Interviewer: A tyrosine, followed directly by a proline, marks a helical site on our target, the organic hydroperoxide resistance transcriptional regulator from Actinomycetes.

The target sequence is: MRYLHGVTDALALDAQLCFALYSASRATTAAYRPLLEPMGLTYPQYVVMLALWEHDGASVRELGDRLALDSGTLSPLLKRIESLGLITRRRDSADERRVGIHLTDAGRALREQALPVPECIARQSGLTAEEGAQFVHLLRRVATSLRAQPDNTHPDTPHPDTPHPDTTEEPR

The starting minibinder is: MSLEREEKIIKAILALIRVLIKIIKSGDDNPELFQEPANRLERAASESDDIEIQILVEQILGAAEKEKEEKKKRRR

Designer: All structures and binding effects here are computed, not measured. Substitutions are always in the binder, and the baseline is the best design so far.

Interviewer: The start has no reliable pose, so its contacts are unknown. Is S46F/E52D/E65I predicted to bind more strongly?

Designer: Yes, it appears to, and it becomes the baseline. F46, on binder helix 2, packs against target R33, L36, E37 and T42, while D52 and I65 make no lasting contact. The ring probably supplies a nonpolar anchor, though it is not tested alone.

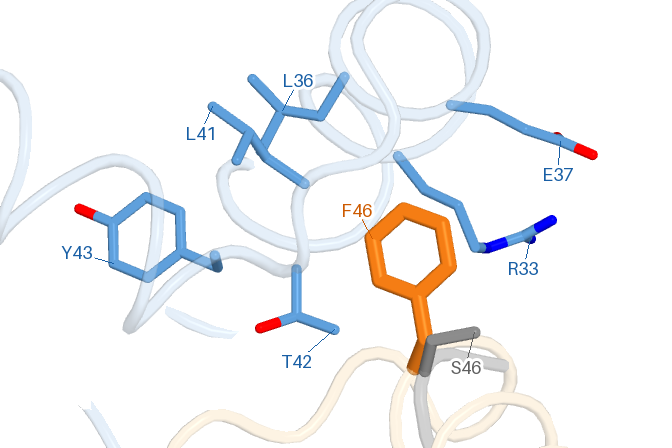
S46F near target R33, L36 and T42, with the old side chain gray, the new one orange and target residues blue. Here and below, any dashes link polar atoms that lie close in one sampled model; a bond that most other predictions lack is treated as absent in the text.

Interviewer: Binder L41 has no steady partner, E42 contacts target T42 and Q45 and salt-bridges R80, and Q59 hydrogen-bonds to target T73. Is predicted binding diminished by L41A/E42S/Q59K?

Designer: Yes, so the baseline stays. S42 only grazes those partners, and K59 touches T73 without the hydrogen bond. Those losses may matter, or trimming the leucine may disturb the binder's own packing.

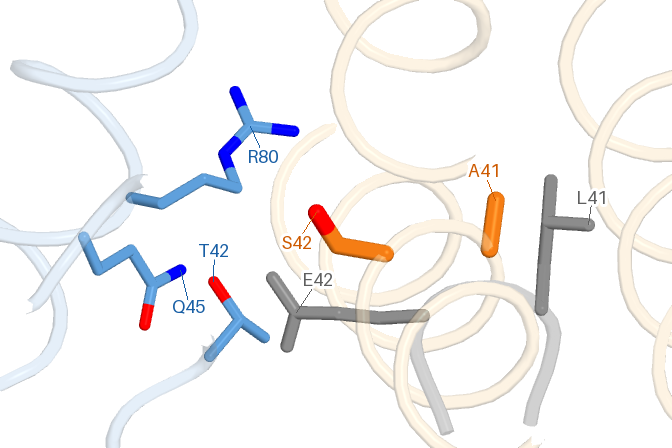
E42S and L41A near target T42, Q45 and R80.

Interviewer: On helix 3, Q54 bonds to the target's Y43 backbone and touches P44. Does E42S/Q54M/Q59K give better modelled affinity?

Designer: Yes, better, and all three are kept. M54 packs on target T29 and P44, S42 hydrogen-bonds to R80, and K59 reaches P76. Since two substitutions are shared with the previous design, the difference lies in gaining methionine, which suits a proline's nonpolar ring, or keeping binder L41, or both.

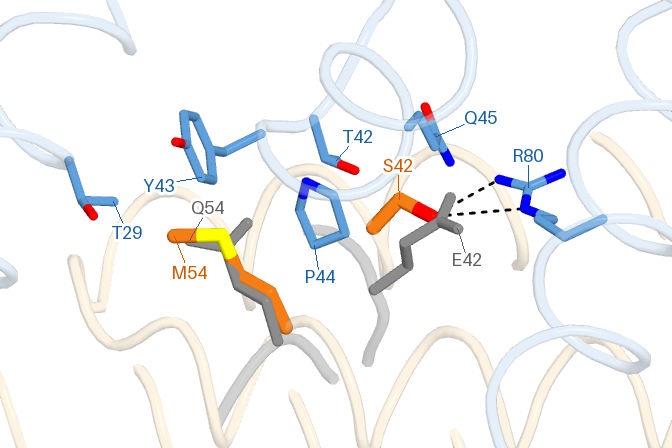
Q54M and E42S near target T29, P44 and R80.

Interviewer: F46 now nestles among target Y32, R33, L36, L41, T42 and Y43. I51 touches target T29 and Y43, and I55 touches P44. Is F46Q/I51V/I55R a stronger predicted binder?

Designer: No, it's far weaker, with no credible pose. Shrinking one nonpolar side chain and making two polar probably undoes the core of the interface.

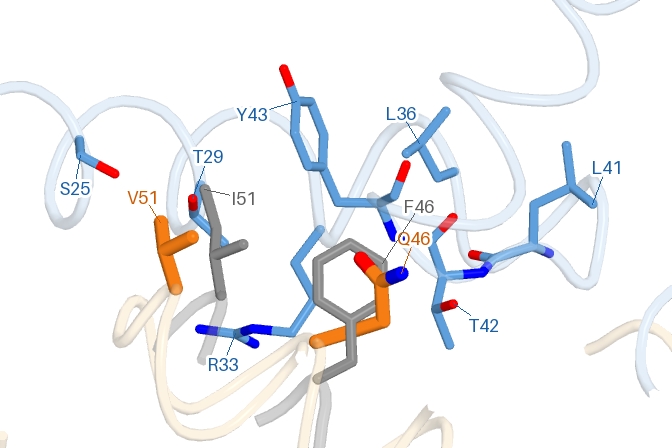
F46Q and I51V, overlaid on the baseline pose, near target T29, L36 and Y43.

Interviewer: E58 bonds to target Q45, touches L77 and salt-bridges R80, while binder R18 and K66 lack partners. A colleague expects R18Q/E58D/K66D to bind more poorly. Do you?

Designer: No, it is predicted to bind more strongly and becomes the baseline. D58 keeps the Q45 bond and lies against L77 and R80, and Q18 stays free. D66 forms a salt bridge with target K79, though binder E69 loses its own. Replacing a positive charge near that lysine plausibly helps.

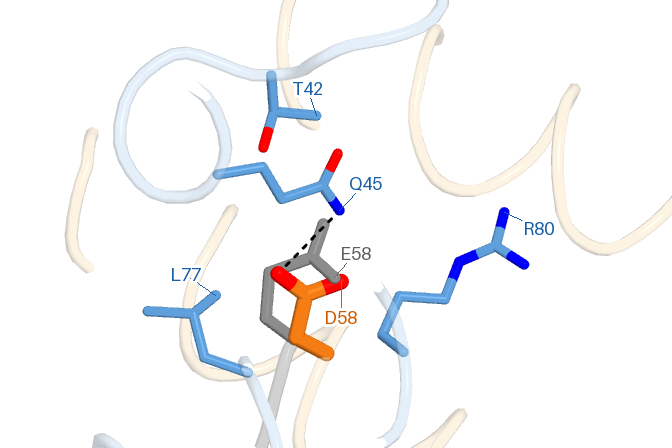
E58D near target Q45, L77 and R80.

Interviewer: F46 fills its pocket, but binder R5 sits near target R33, and binder E47 near target E37, both like-charge pairs. Is R5E/F46Y/E47L predicted to bind more strongly?

Designer: No, more weakly. Both repulsions go, with E5 free and L47 against R33, but Y46 loses target Y32, L36 and Y43. That poorer seating may outweigh the relief.

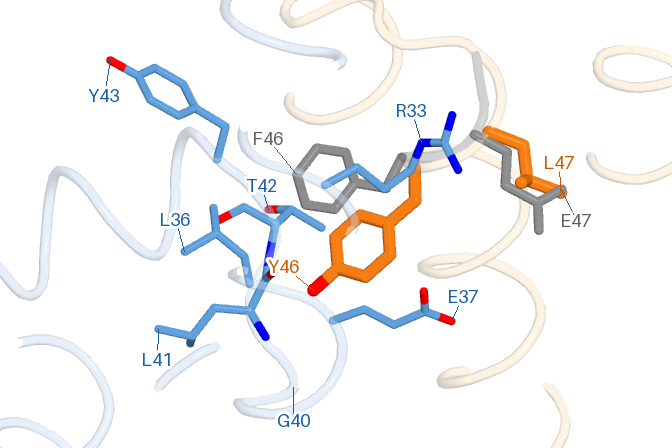
F46Y and E47L near target R33, L36 and E37.

Interviewer: In a binder loop, D49 bonds to target R26, touches A30 and salt-bridges R33. S42 bonds to target R80, and K59 touches P76. Does S42D/D49E/K59L diminish predicted binding?

Designer: Yes, greatly, and no dependable pose remains. Position 49 keeps its charge, so side-chain length may matter there, but either companion could be responsible.

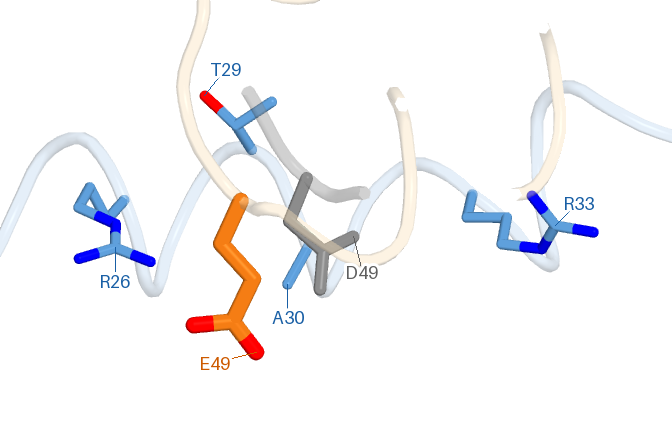
D49E near target R26, A30 and R33.

Interviewer: Take R5 and D49, both near target R33, and I65, now against target K79. Does R5Y/D49N/I65F improve computed affinity?

Designer: No, it is much poorer, again without a trustworthy pose. Asparagine cannot form the salt bridge, a plausible cause, though two new aromatic rings complicate the reading.

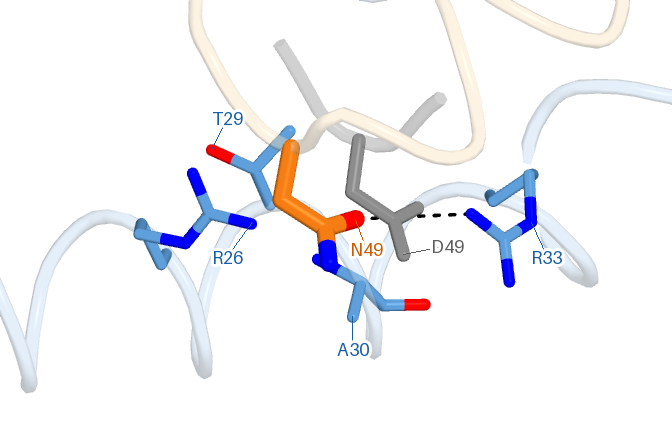
D49N near target R26, A30 and R33.

Interviewer: F46 occupies the pocket, M54 lies on target T42 and P44, and G62 skims K79. Is F46S/M54N/G62D expected to be a stronger binder?

Designer: No, far weaker, and the pose is unresolved. Serine and asparagine probably offer too little nonpolar surface to replace the ring and the methionine.

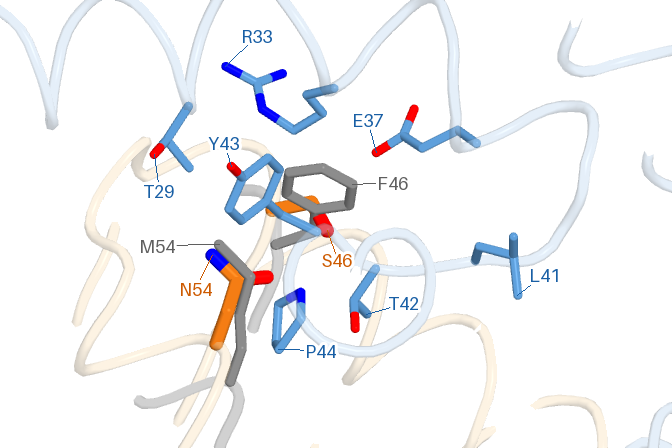
F46S and M54N, overlaid on the baseline pose, near target R33, T42 and P44.

Interviewer: Binder V19 has no partner, E47 still faces target E37, and I55 rests on target P44 and T73. Is my colleague right to expect poorer binding from V19E/E47Q/I55L?

Designer: No, predicted binding is stronger, and this is the new baseline. L55 keeps the same partners, E19 has none, and Q47 just brushes target R33 and E37. Removing the acid-to-acid repulsion is the likeliest explanation.

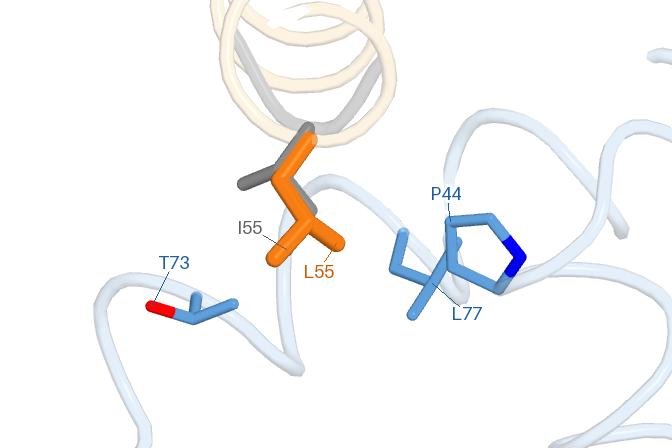
I55L near target P44, T73 and L77.

Interviewer: F46 sits in its pocket, D49 pairs with target R33, and I51 leans on target Y43. Is F46I/D49K/I51A predicted to bind more strongly?

Designer: No, much more weakly, with no convincing pose. Lysine would put a positive charge beside R33, and both nonpolar side chains shrink, so each could contribute.

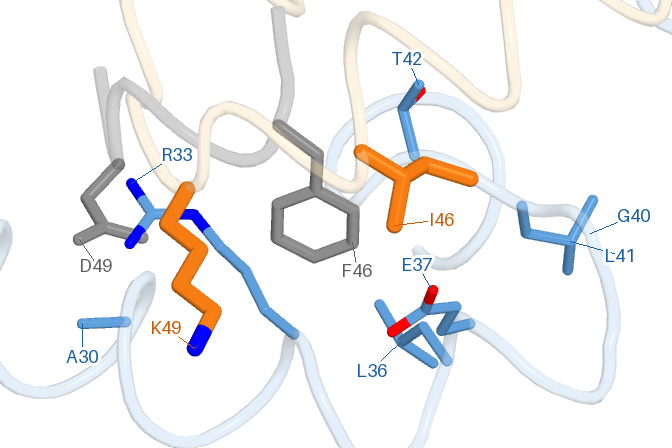
F46I and D49K near target A30, R33 and L36.

Interviewer: The backbone of A38 bonds to target R80, D58 contacts Q45, L77 and R80, and I65 touches K79. Is modelled binding diminished with A38Q/D58S/I65L?

Designer: Yes, sharply. S58 retains only L77, while Q38 and L65 hardly reach their partners. Binder Q35 also loses its bonds to target R80 and S83. The polar network around R80 seems to unravel, perhaps for want of the aspartate.

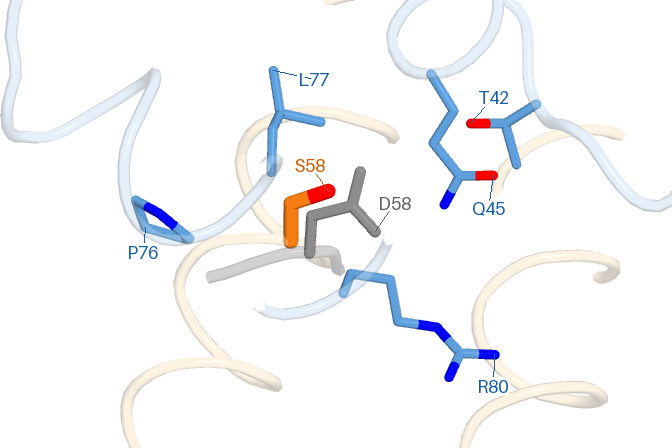
D58S near target Q45, L77 and R80.

Interviewer: With A38 bonded to target R80, F46 in the pocket and G62 grazing target P76 and K79, does A38Q/F46Y/G62A give better predicted affinity?

Designer: No, about equal, so the baseline stands. Q38 adds a bond to R80, Y46 bonds to the target backbone at T29 and R33, and A62 packs on P76 and K79. But Y46 loses target Y32 and L41, and binder Q35 loses its bonds, so the changes may cancel.

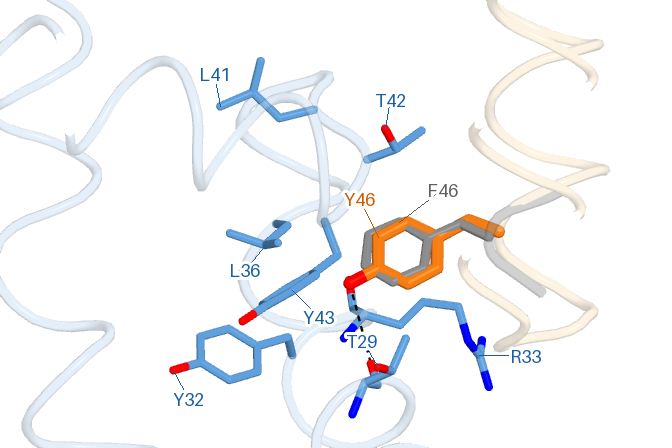
F46Y near target T29, R33 and Y43.

Interviewer: Q35 bonds to target R80 and S83, D58 bonds to Q45, and F46 holds the pocket. Is Q35L/F46Y/D58E a stronger binder in the model?

Designer: No, far weaker. L35 scarcely touches R80, Y46 again loses target Y32 and L41, and E58 keeps the aspartate's partners. Leucine cannot make glutamine's side-chain hydrogen bonds, but the previous design loses those bonds without an overall drop, so this is only a partial explanation.

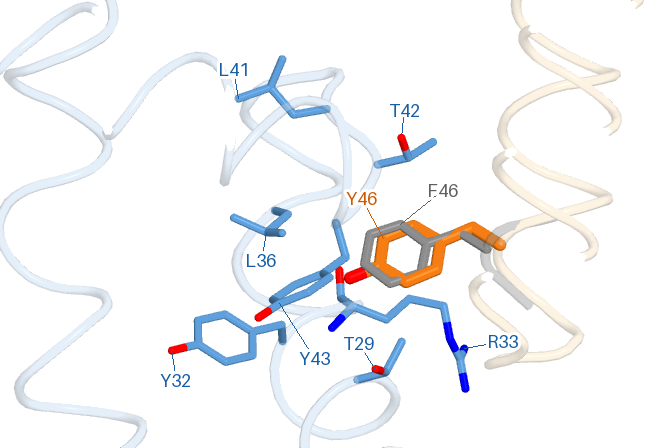
F46Y near target R33, L36 and Y43.

Interviewer: L55 lies on target P44 and T73, G62 skims P76 and K79, and binder K68 is free. Would you expect, as my colleague does, poorer binding from L55I/G62A/K68F?

Designer: No, the prediction is stronger binding, and it becomes the baseline. The restored I55 has the same partners, and F68 has none. A62 packs on P76 and K79, so its methyl group may fill a small gap while steadying the helix.

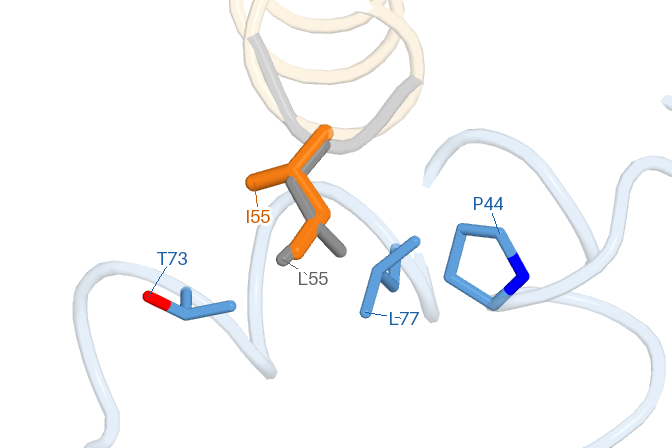
L55I near target P44, T73 and L77.

Interviewer: Q18 is free, F46 is in the pocket, and K59 touches target P76. Is Q18R/F46Q/K59A predicted to bind more strongly?

Designer: No, more weakly. R18 stays free and A59 still reaches P76. Q46 touches target R33 and T42 and bonds to the Y43 backbone, but loses Y32, L36 and L41. A polar bond probably cannot replace that packing.

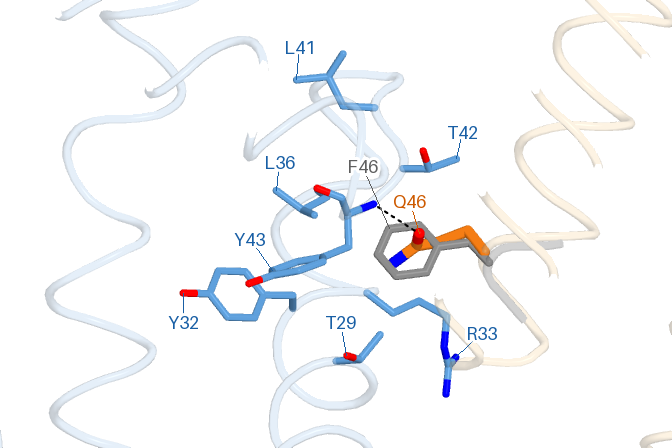
F46Q near target R33, T42 and Y43.

Interviewer: A38 bonds to target R80, while F46 and I51 both touch target Y43. Does A38L/F46W/I51T diminish computed binding?

Designer: Yes, severely. W46 bonds to the target's L41 backbone but loses Y32 and Y43, and T51 touches T29 and Y43. L38 and binder Q35 both lose their bonds to R80. Tryptophan may be too bulky, though the R80 losses could matter as much.

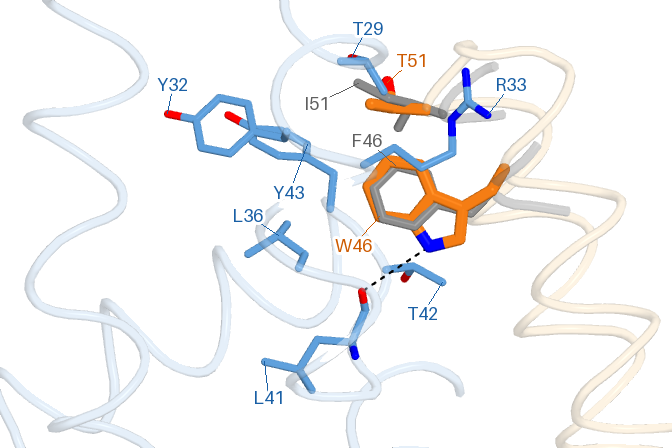
F46W and I51T near target T29, L41 and Y43.

Interviewer: Which design is best overall?

Designer: The baseline reached with L55I/G62A/K68F. It has a confident modelled interface and is predicted to bind far better than the start.

Its sequence is: MSLEREEKIIKAILALIQELIKIIKSGDDNPELFQEPANRLSRAAFQSDDIDIMILVDKILAAAIDEFEEKKKRRR

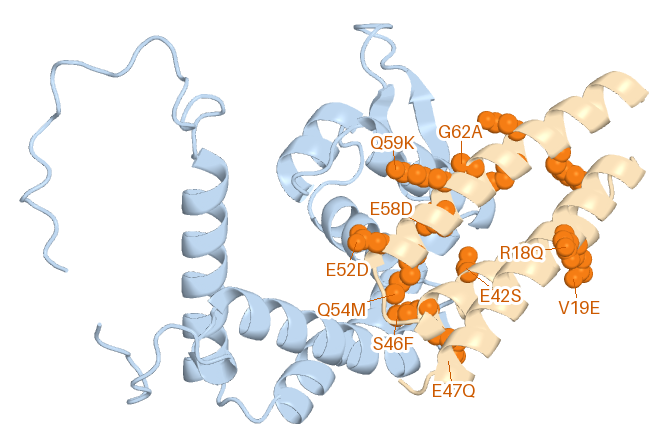
The final complex, with the target pale blue, the binder pale orange and side chains that differ from the start as orange spheres.

Interviewer: What does this target want from a binder?

Designer: The predictions favor phenylalanine at binder position 46, in the pocket lined by target Y32, R33, L36, L41, T42 and Y43, with nonpolar I51, M54 and I55 covering target Y43 and P44. They favor hydrogen-bonding partners for target R80 from binder Q35, N39, S42 and the A38 backbone. Aspartates at binder 49, 58 and 66 meet target R33, Q45 and K79, and a small alanine at 62 fits against P76.

They disfavor small, polar or oversized replacements for F46, with tyrosine at best breaking even. Also avoid replacing D49, stripping R80 of its partners, or placing an acid opposite target E37. Because the substitutions come in threes, each single-position preference remains an inference.